The target was the ribosome assembly RNA-binding protein YhbY from Desulfobacterales.

Target sequence: MEKLKGFEKKYLRGLAHGRKPLVLIGQKGVTPALFKAIDAALDTHELIKIKFNDFKEKDQKAAACDDIETQTGAVLVGTIGHMAIFYRPQADPDRRKIIIPGRPAKKNLSNI

Starting nanobody, numbered sequentially along its chain: QVQLQESGGGLVQAGGSLRLSCVASGRTFGVPIMVWFRQAPGKERKFVAAIGIVRTRYAESVKGRFTISRDNAKNTVHLQMNSLKPEDTAVYYCHSWGPAVFLGYWGKGTQVTVSS

Computed backbone of the complex, before any changes:
């Protein structure tokens, strides 16, 4: 699997610039209910912002981001202040809405 | 390295049923989305069904007939295929989807043949 390149993450951060955060994370951290909300938001939007409210420690935010990546399969594409940006394309290639320049709109799946 | 192995394919008459399984082995923890694709002769692979944390998703052509499920304790995903049609004839592939979403791991496929 080819990882997102730095310029691809920069492109995605640019697309996210004007978006409002769809999920807020409070001091209780990333609960099971919150993972479900994140999963649903990614299913709908593919690219979302998550806002960390009242997080005092940088490593707490980093640990939460790692949990989100692991639990949802999303990729962290950047952080801006108290916001983190996550990307997860639709599992159905025909439903994908975000096109990353230099990658095919639909993956060629004929070869294994 | 992750390996995916499909099973449960075969020959069945139209209207019949098959249950496909995909067993993941190796370092498979953190695979939150599992997907079935199928490929008919001379065609591109097409999405069939996906199972994530909260939702399942189905291609329109299989809704109401196919059911995807998973057993995380056994690292296994199933595809129950009912009311099979000749159009469902294809090699069915299991695909794991993790944080590196554009290329994951693929099984070798299992042949499903539906005769009329």
């Amino acid at each position: 699997m080819e990882k997102l390149k730095g310029f691809e993450k920069k492109y995605l951060r640019g697309l996210a610039h004007g978006r409002k955060p769809l999920v807020l994370i409070g001091q209780k951290g990333v609960t099971p209910a919150l993972f479900k909300a994140i999963d649903a938001a990614l299913d709908t939007h593919e690219l979302i912002k998550i806002k960390f409210n009242d997080f005092k420690e940088k490593d707490q935010k980093a640990a939460a981001c790692d949990d989100i990546e692991t639990q949802t399969g999303a990729v962290l594409v950047g952080t801006i202040g108290h916001m983190a940006i996550f990307y997860r394309p639709q599992a159905d290639p025909d439903r994908r809405k975000i096109i990353i320049p230099g990658r095919p709109a639909k993956k060629n799946l004929s070869n294994i | 390295q992750v390996q995916l192995q499909e099973s449960g394919g075969g020959l069945v008459q139209a209207g019949g049923s098959l249950r496909l399984s995909c067993v993941a082995s190796g370092r498979t923890f953190g695979v939150p989305i599992m997907v079935w694709f199928r490929q008919a002769p001379g065609k591109e692979r097409k999405f069939v069904a996906a199972i994530g944390i909260v939702r399942t998703r189905y291609a329109e052509s299989v809704k109401g007939r196919f059911t995807i499920s998973r057993d995380n304790a056994k690292n296994t995903v199933h595809l129950q295929m009912n009311s099979l049609k000749p159009e469902d004839t294809a090699v069915y592939y299991c695909h794991s989807w993790g944080p590196a979403v554009f290329l994951g791991y693929w099984g070798k496929g299992t042949q499903v043949t539906v005769s009329s």

All structures and binding outcomes here were predicted by a model that scores the interface, and none was measured.

Variant 1 changed valine 35 to phenylalanine in CDR1, and alanine 100 to valine and glycine 104 to leucine in CDR3. It was a far poorer predicted binder than the start. The original residues had at most grazed the target, Val35 at its Ala91 and Gly104 at its Met1. With all three enlarged, the model could not place the nanobody reliably, so no single edit could be blamed.

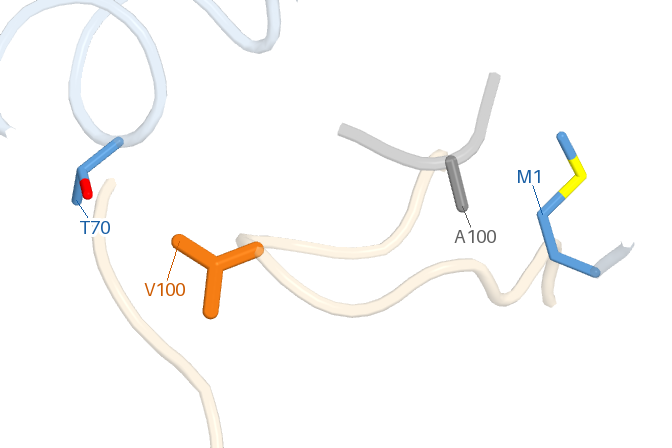
Alanine 100 to valine, laid onto the earlier pose near target Met1 and Thr70, with the old side chain gray, the new one orange and target residues blue. In every panel, a dashed line is a polar contact in that particular model; the discussion ignores those that don't recur across predictions.

Variant 2 changed glycine 52 to serine in CDR2 and was a far better predicted binder. The glycine had made no lasting contact, whereas the serine hydrogen-bonded to Asp39 on a target helix. The neighboring Ile53 gained a backbone hydrogen bond to the same aspartate and packed against target Phe35 and Lys36, although the binder's Phe102 left target Met1. A small hydroxyl donor apparently seated the loop on the carboxylate. This became the working design.

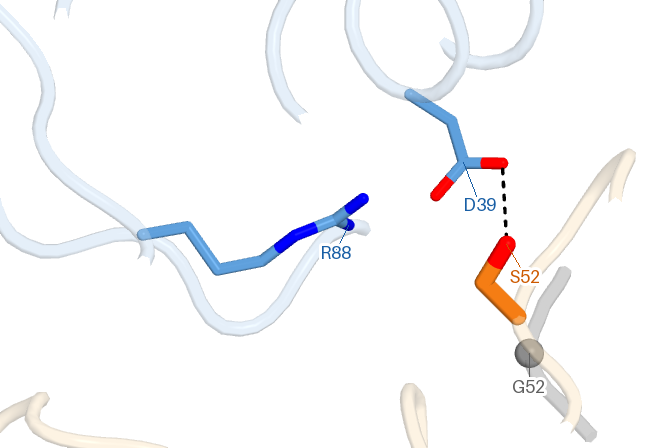
Glycine 52 to serine, with target Asp39 and Arg88.

Variant 3 combined phenylalanine 29 to leucine and glycine 30 to arginine in CDR1 with leucine 103 to proline in CDR3. By the score it was level with the working design and was not kept. Position 29 lost its packing on target Thr70, Arg30 gained packing on target Gln71, and Pro103 lay against target Met1 as the leucine had.

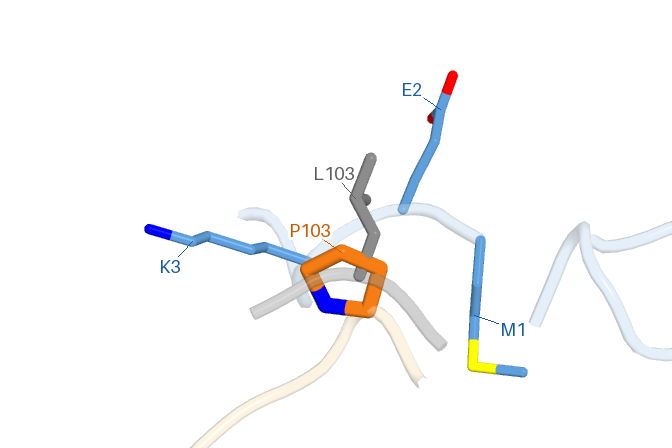
Leucine 103 to proline, with target Met1, Glu2 and Lys3.

Variant 4, serine 52 to tryptophan with leucine 103 to valine, was far inferior by the score. The indole packed on target Asp39, Arg88 and Ala91, but the serine's hydrogen bond disappeared, as did Ile53's backbone bond and its packing on target Phe35 and Lys36. The binder's Arg55 gained a salt bridge to Asp39, and Val103 still reached target Met1. Bulk at 52 was the likelier cause, though it was not isolated.

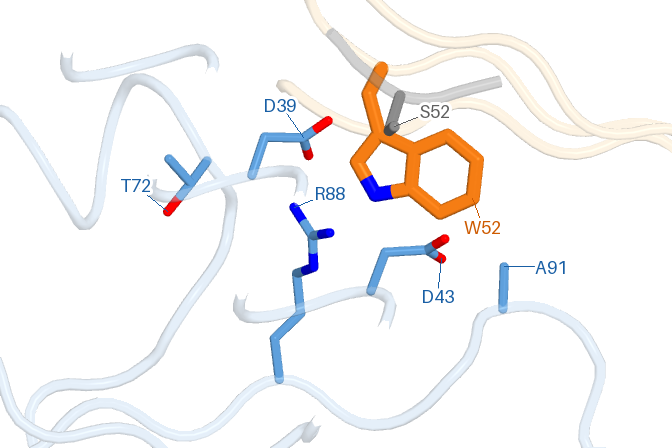
Serine 52 to tryptophan, with target Asp39, Asp43, Thr72, Arg88 and Ala91.

In variant 5, isoleucine 53 to arginine gave a poorer predicted binder. The isoleucine had nestled among target Phe35, Lys36, Asp39 and Thr72, while the arginine packed only on Gln71. Binder positions 53 and 54 both lost their backbone hydrogen bonds to Asp39, suggesting that a long, charged side chain could not hold the loop in this partly hydrophobic site.

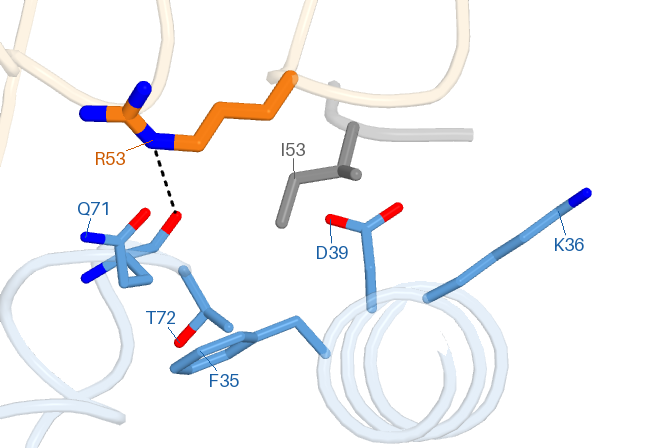
Isoleucine 53 to arginine, with target Phe35, Lys36, Asp39, Gln71 and Thr72.

Variant 6 paired proline 32 to valine in CDR1 with alanine 100 to arginine in CDR3, and was superior by the score. Position 32 shifted from target Thr72 and Gly73 to Gln71 and Thr72. Ala100 had only brushed target Lys3 and Val75, but the arginine reached target Glu69 and formed a salt bridge. Either edit could have contributed, and both passed into the working design.

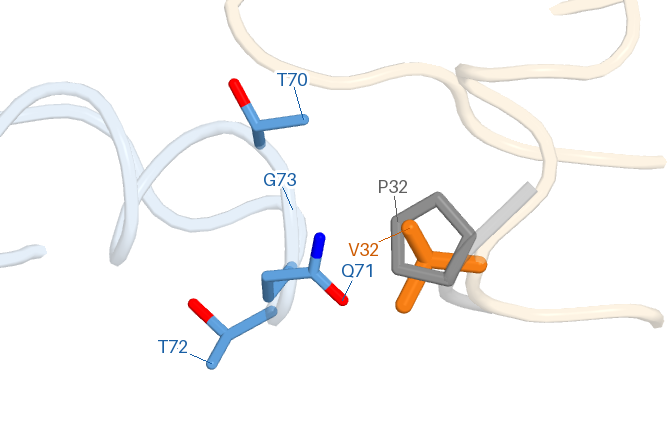
Proline 32 to valine, with target Thr70, Gln71, Thr72 and Gly73.

Variant 7, leucine 103 to methionine, left predicted binding essentially unchanged. The methionine packed on target Met1, where the leucine had only skimmed Met1 and Glu2. Closer contact with the end of the target chain seemed worth little, and the leucine stayed.

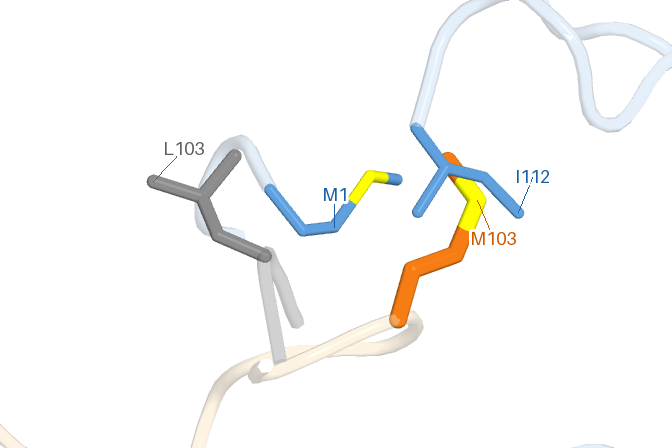
Leucine 103 to methionine, with the old binder laid onto the new pose beside target Met1 and Ile112.

Variant 8 changed isoleucine 53 to leucine, arginine 55 to phenylalanine and arginine 100 to leucine. It was a much poorer predicted binder. The salt bridges from Arg55 to target Asp43 and from Arg100 to target Glu69 were gone, and Leu53 lacked the backbone bond to target Asp39. None of the new side chains packed firmly. Placing hydrophobic groups opposite two acids plausibly hurt, but the edits could not be separated.

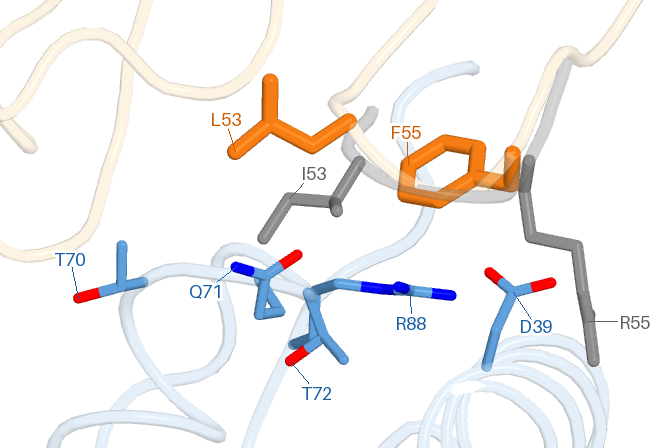
Isoleucine 53 to leucine and arginine 55 to phenylalanine, with the old binder laid onto the new pose beside target Asp39, Gln71, Thr72 and Arg88.

Variant 9 carried arginine 55 to asparagine and, in CDR3, tryptophan 97 to isoleucine and glycine 98 to leucine. The score placed it far below the working design. Asn55 replaced the salt bridge to target Asp43 with a hydrogen bond. Trp97 had covered the target from Arg88 to Ala91, whereas neither Ile97 nor Leu98 held a contact. Other CDR3 residues picked up target Met1 and Glu2, apparently without compensating.

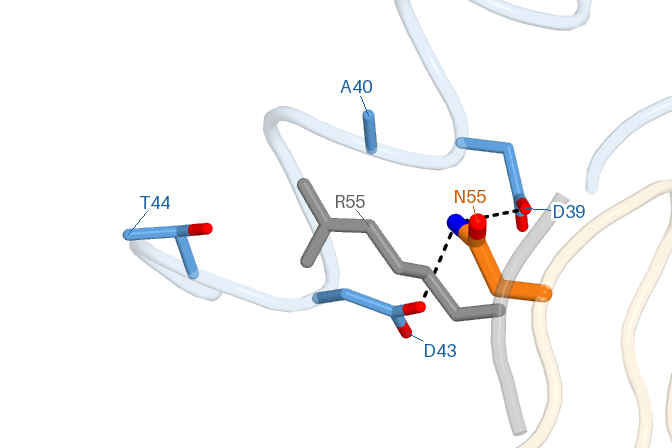
Arginine 55 to asparagine, with target Asp39, Ala40, Asp43 and Thr44.

Variant 10 changed only tryptophan 97 to phenylalanine and was about as good a predicted binder as the working design. The smaller ring merely grazed target Pro89, Ala91 and Arg96, so the indole's broad packing appeared dispensable, at least with another aromatic in its place. The tryptophan was retained.

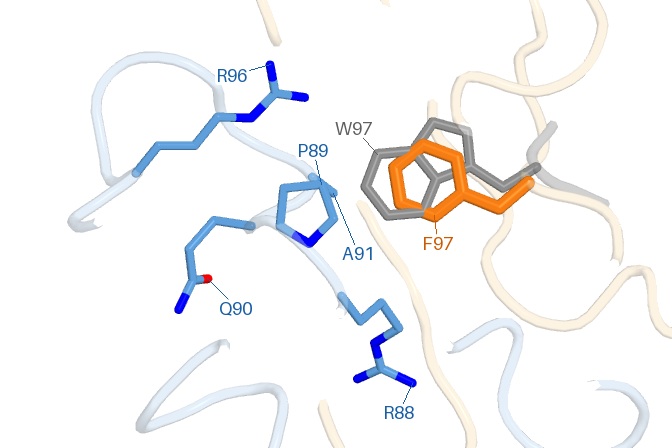
Tryptophan 97 to phenylalanine, with target Arg88, Pro89, Gln90, Ala91 and Arg96.

Variant 11 brought together arginine 57 to glutamine in CDR2, tryptophan 97 to tyrosine and arginine 100 to proline, and was inferior by the score. Gln57 hydrogen-bonded to target Arg95, relieving a close approach of like charges, and Tyr97 hydrogen-bonded to the target backbone at Pro89 and Ala91. However, the salt bridges from position 57 to target Asp43 and from position 100 to target Glu69 were lost, which may have outweighed those gains.

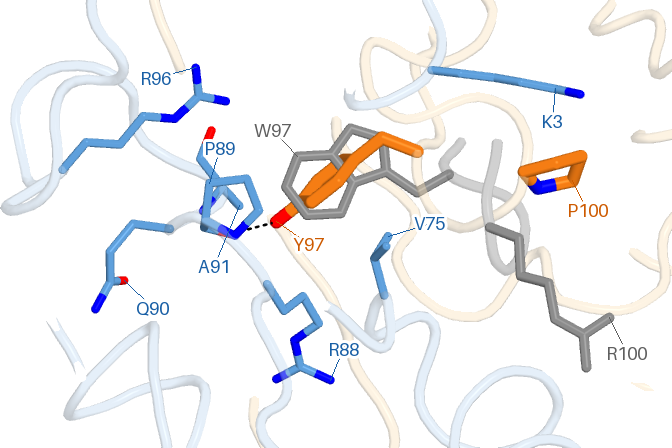
Tryptophan 97 to tyrosine and arginine 100 to proline, with target Lys3, Val75, Arg88 through Ala91, and Arg96.

With valine 35 to leucine alone, variant 12 was a poorer predicted binder. The leucine packed on target Ala91, which the valine had scarcely reached, but Ile53 lost both its packing and its backbone bond at target Asp39. The extra bulk probably nudged the nanobody away from a more valuable contact.

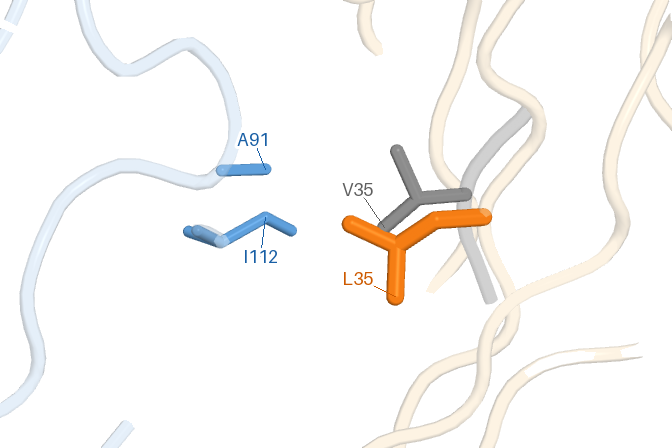
Valine 35 to leucine, with target Ala91 and Ile112.

Variant 13 combined valine 35 to leucine with arginine 100 to glutamine and also fell below the working design by the score. Leu35 again met target Ala91, and Ile53 again lost its bond to target Asp39. Gln100 rested on target Val75 instead of pairing with Glu69. Since Leu35 was unfavorable alone, the cost of losing that salt bridge remained unclear.

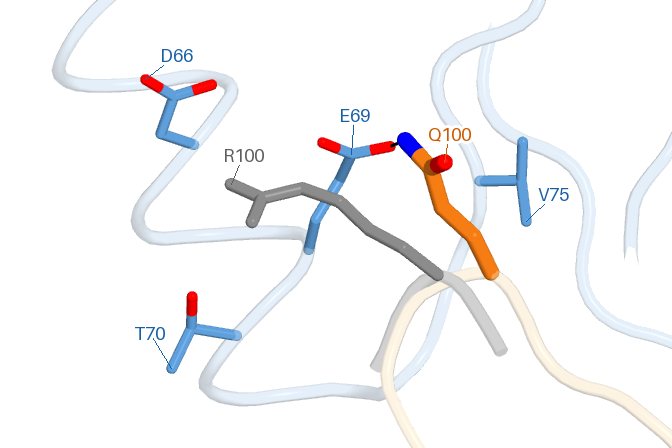
Arginine 100 to glutamine, with target Asp66, Glu69, Thr70 and Val75.

Variant 14, arginine 57 to phenylalanine, was a far poorer predicted binder. The ring packed against target Asp43 but could not replace the salt bridge, and the binder's Arg55 lost its packing there too. Pairing with this acid seemed to matter much more than avoiding the positive charge of target Arg95.

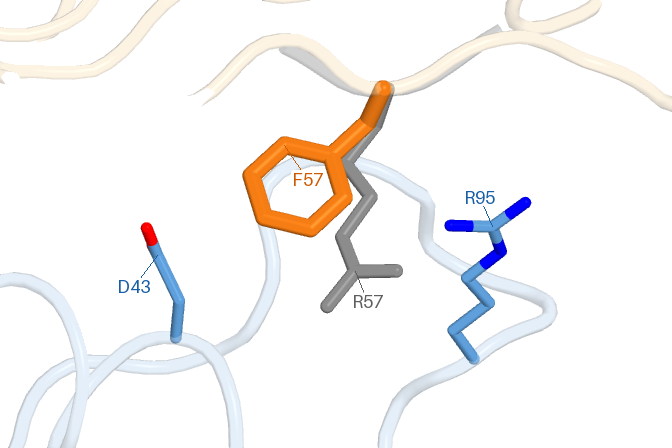
Arginine 57 to phenylalanine, with target Asp43 and Arg95.

In variant 15, serine 52 to lysine proved greatly inferior by the score. The lysine formed a salt bridge with target Asp43, but came close to the like-charged target Arg88 and gave up the hydrogen bond to Asp39. Ile53 lost its own bond to that aspartate. Even a complementary charge apparently could not make up for excess length here.

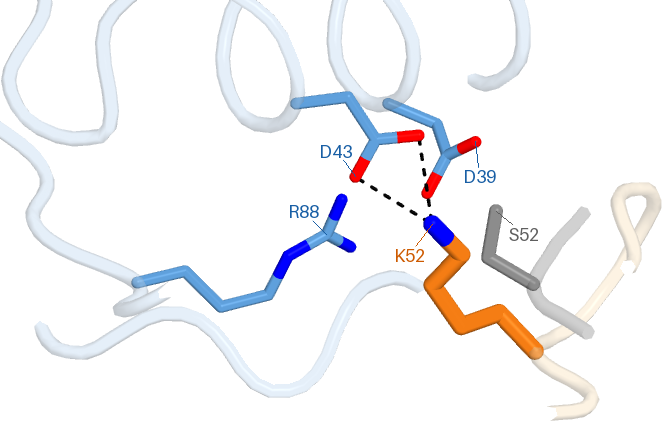
Serine 52 to lysine, with target Asp39, Asp43 and Arg88.

Variant 16 changed isoleucine 33 to phenylalanine in CDR1, valine 54 to isoleucine in CDR2 and leucine 103 to valine. It was a much poorer predicted binder. Phe33 added target Ala91 to its contact with Arg88, and Val103 remained peripheral. Ile54 kept target Lys36 and Asp39 but left Ala40, and the backbone bonds from positions 53 and 54 to Asp39 both broke. Crowding from either enlarged residue could have been responsible.

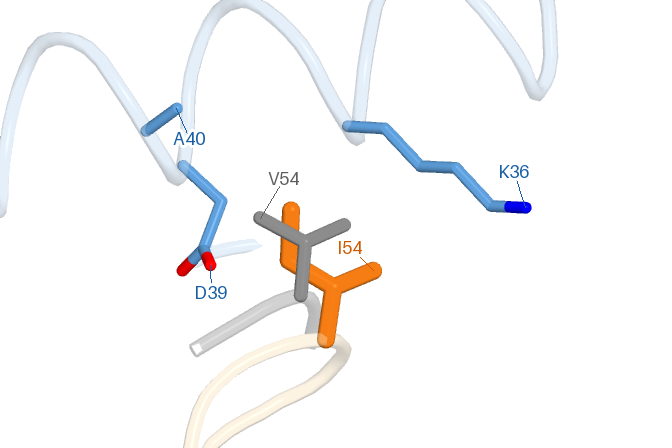
Valine 54 to isoleucine, with target Lys36, Asp39 and Ala40.

Variant 17 made three CDR2 edits, serine 52 to alanine, valine 54 to isoleucine and arginine 55 to alanine, and was inferior by the score. Ile54 kept its backbone bond to target Asp39 this time, and Ala55 added one. The serine's hydrogen bond and Arg55's salt bridge to target Asp43 were missing, so backbone bonds alone seemed insufficient.

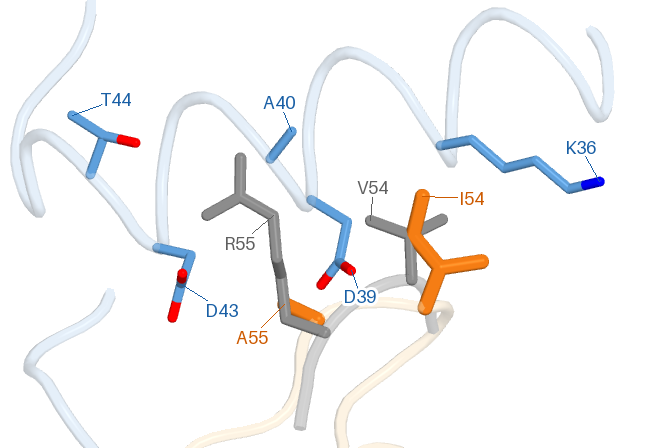
Valine 54 to isoleucine and arginine 55 to alanine, with target Lys36, Asp39, Ala40, Asp43 and Thr44.

Variant 18 combined phenylalanine 29 to leucine, isoleucine 33 to valine and isoleucine 53 to leucine. It was a better predicted binder and became the working design. Leu29 packed on target Thr70, which the phenylalanine had only brushed, and Val33 stayed on target Arg88. Leu53 left target Thr72 but kept Phe35 and the backbone bond to Asp39, so leucine here had not necessarily been the problem in variant 8. These modest shifts did not clearly explain the gain.

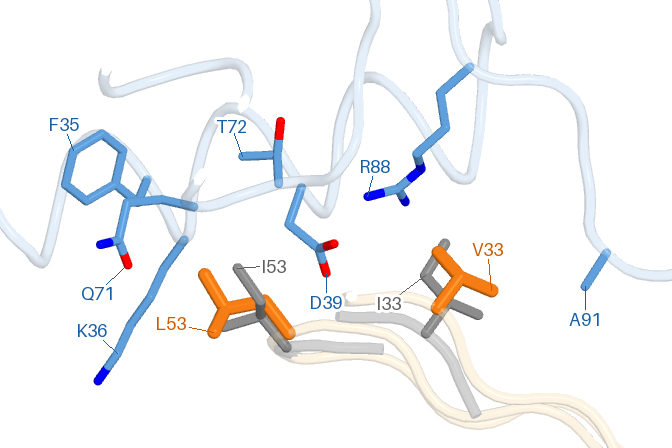
Isoleucine 53 to leucine and isoleucine 33 to valine, with target Phe35, Lys36, Asp39, Gln71, Thr72, Arg88 and Ala91.

Variant 19, arginine 55 to glutamine with valine 101 to isoleucine in CDR3, roughly tied with the working design by the score and was not adopted. Gln55 lost the salt bridge but packed on target Asp39, Ala40 and Asp43 and made a backbone bond to Asp39. Arg57 gained hydrogen bonds to target Gln90 and the Asp43 backbone, perhaps compensating. Ile101 lost the valine's contact with target Met1.

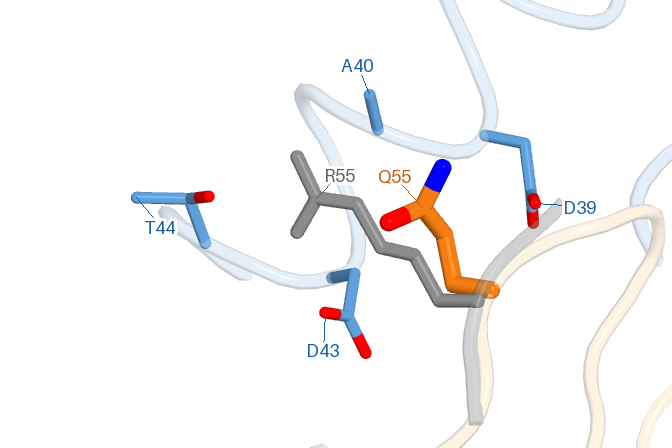
Arginine 55 to glutamine, with target Asp39, Ala40, Asp43 and Thr44.

Variant 18 was the best design overall and a far better predicted binder than the start, with a confidently modelled interface. It differed from the start at Leu29, Val32, Val33, Ser52, Leu53 and Arg100.

Final sequence: QVQLQESGGGLVQAGGSLRLSCVASGRTLGVVVMVWFRQAPGKERKFVAAISLVRTRYAESVKGRFTISRDNAKNTVHLQMNSLKPEDTAVYYCHSWGPRVFLGYWGKGTQVTVSS

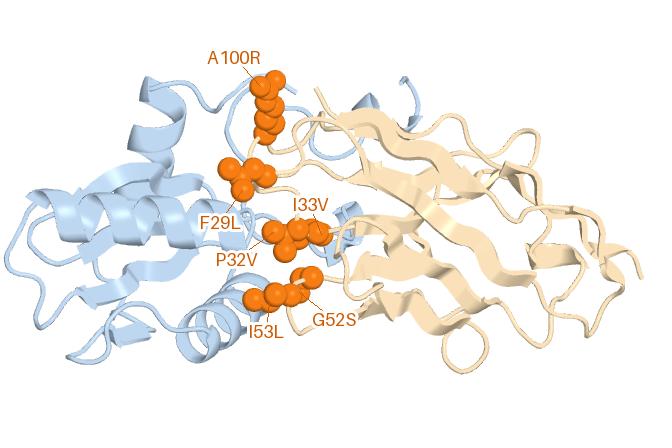
The final complex, with the target pale blue, the binder pale orange and side chains that differ from the start as orange spheres.

Above all, the predictions favored a CDR2 seated on target Asp39 and Asp43. That meant a small hydrogen-bond donor, serine, at binder position 52, and aliphatic residues at 53 and 54 whose backbones bonded to Asp39 while their side chains covered target Phe35 and Lys36. Arginine at 57 supplied the preferred charge for Asp43, while position 55 accepted arginine or, in one combination, glutamine.

Around this core, the model favored modest aliphatic side chains at binder positions 29, 32, 33 and 35, and tryptophan or phenylalanine at 97 by target Pro89 and Ala91. Arginine at 100 was never isolated, and its salt bridge to target Glu69 was absent from the final interface. The framework's Phe37, Arg45, Phe47 and Trp106 packed on target Ala91 to Pro93, Leu109 and Ile112 but were never varied. The predictions argued against large residues at binder positions 35 and 52, arginine at 53, phenylalanine at 57, and any added packing that came at the expense of the hydrogen bonds to target Asp39.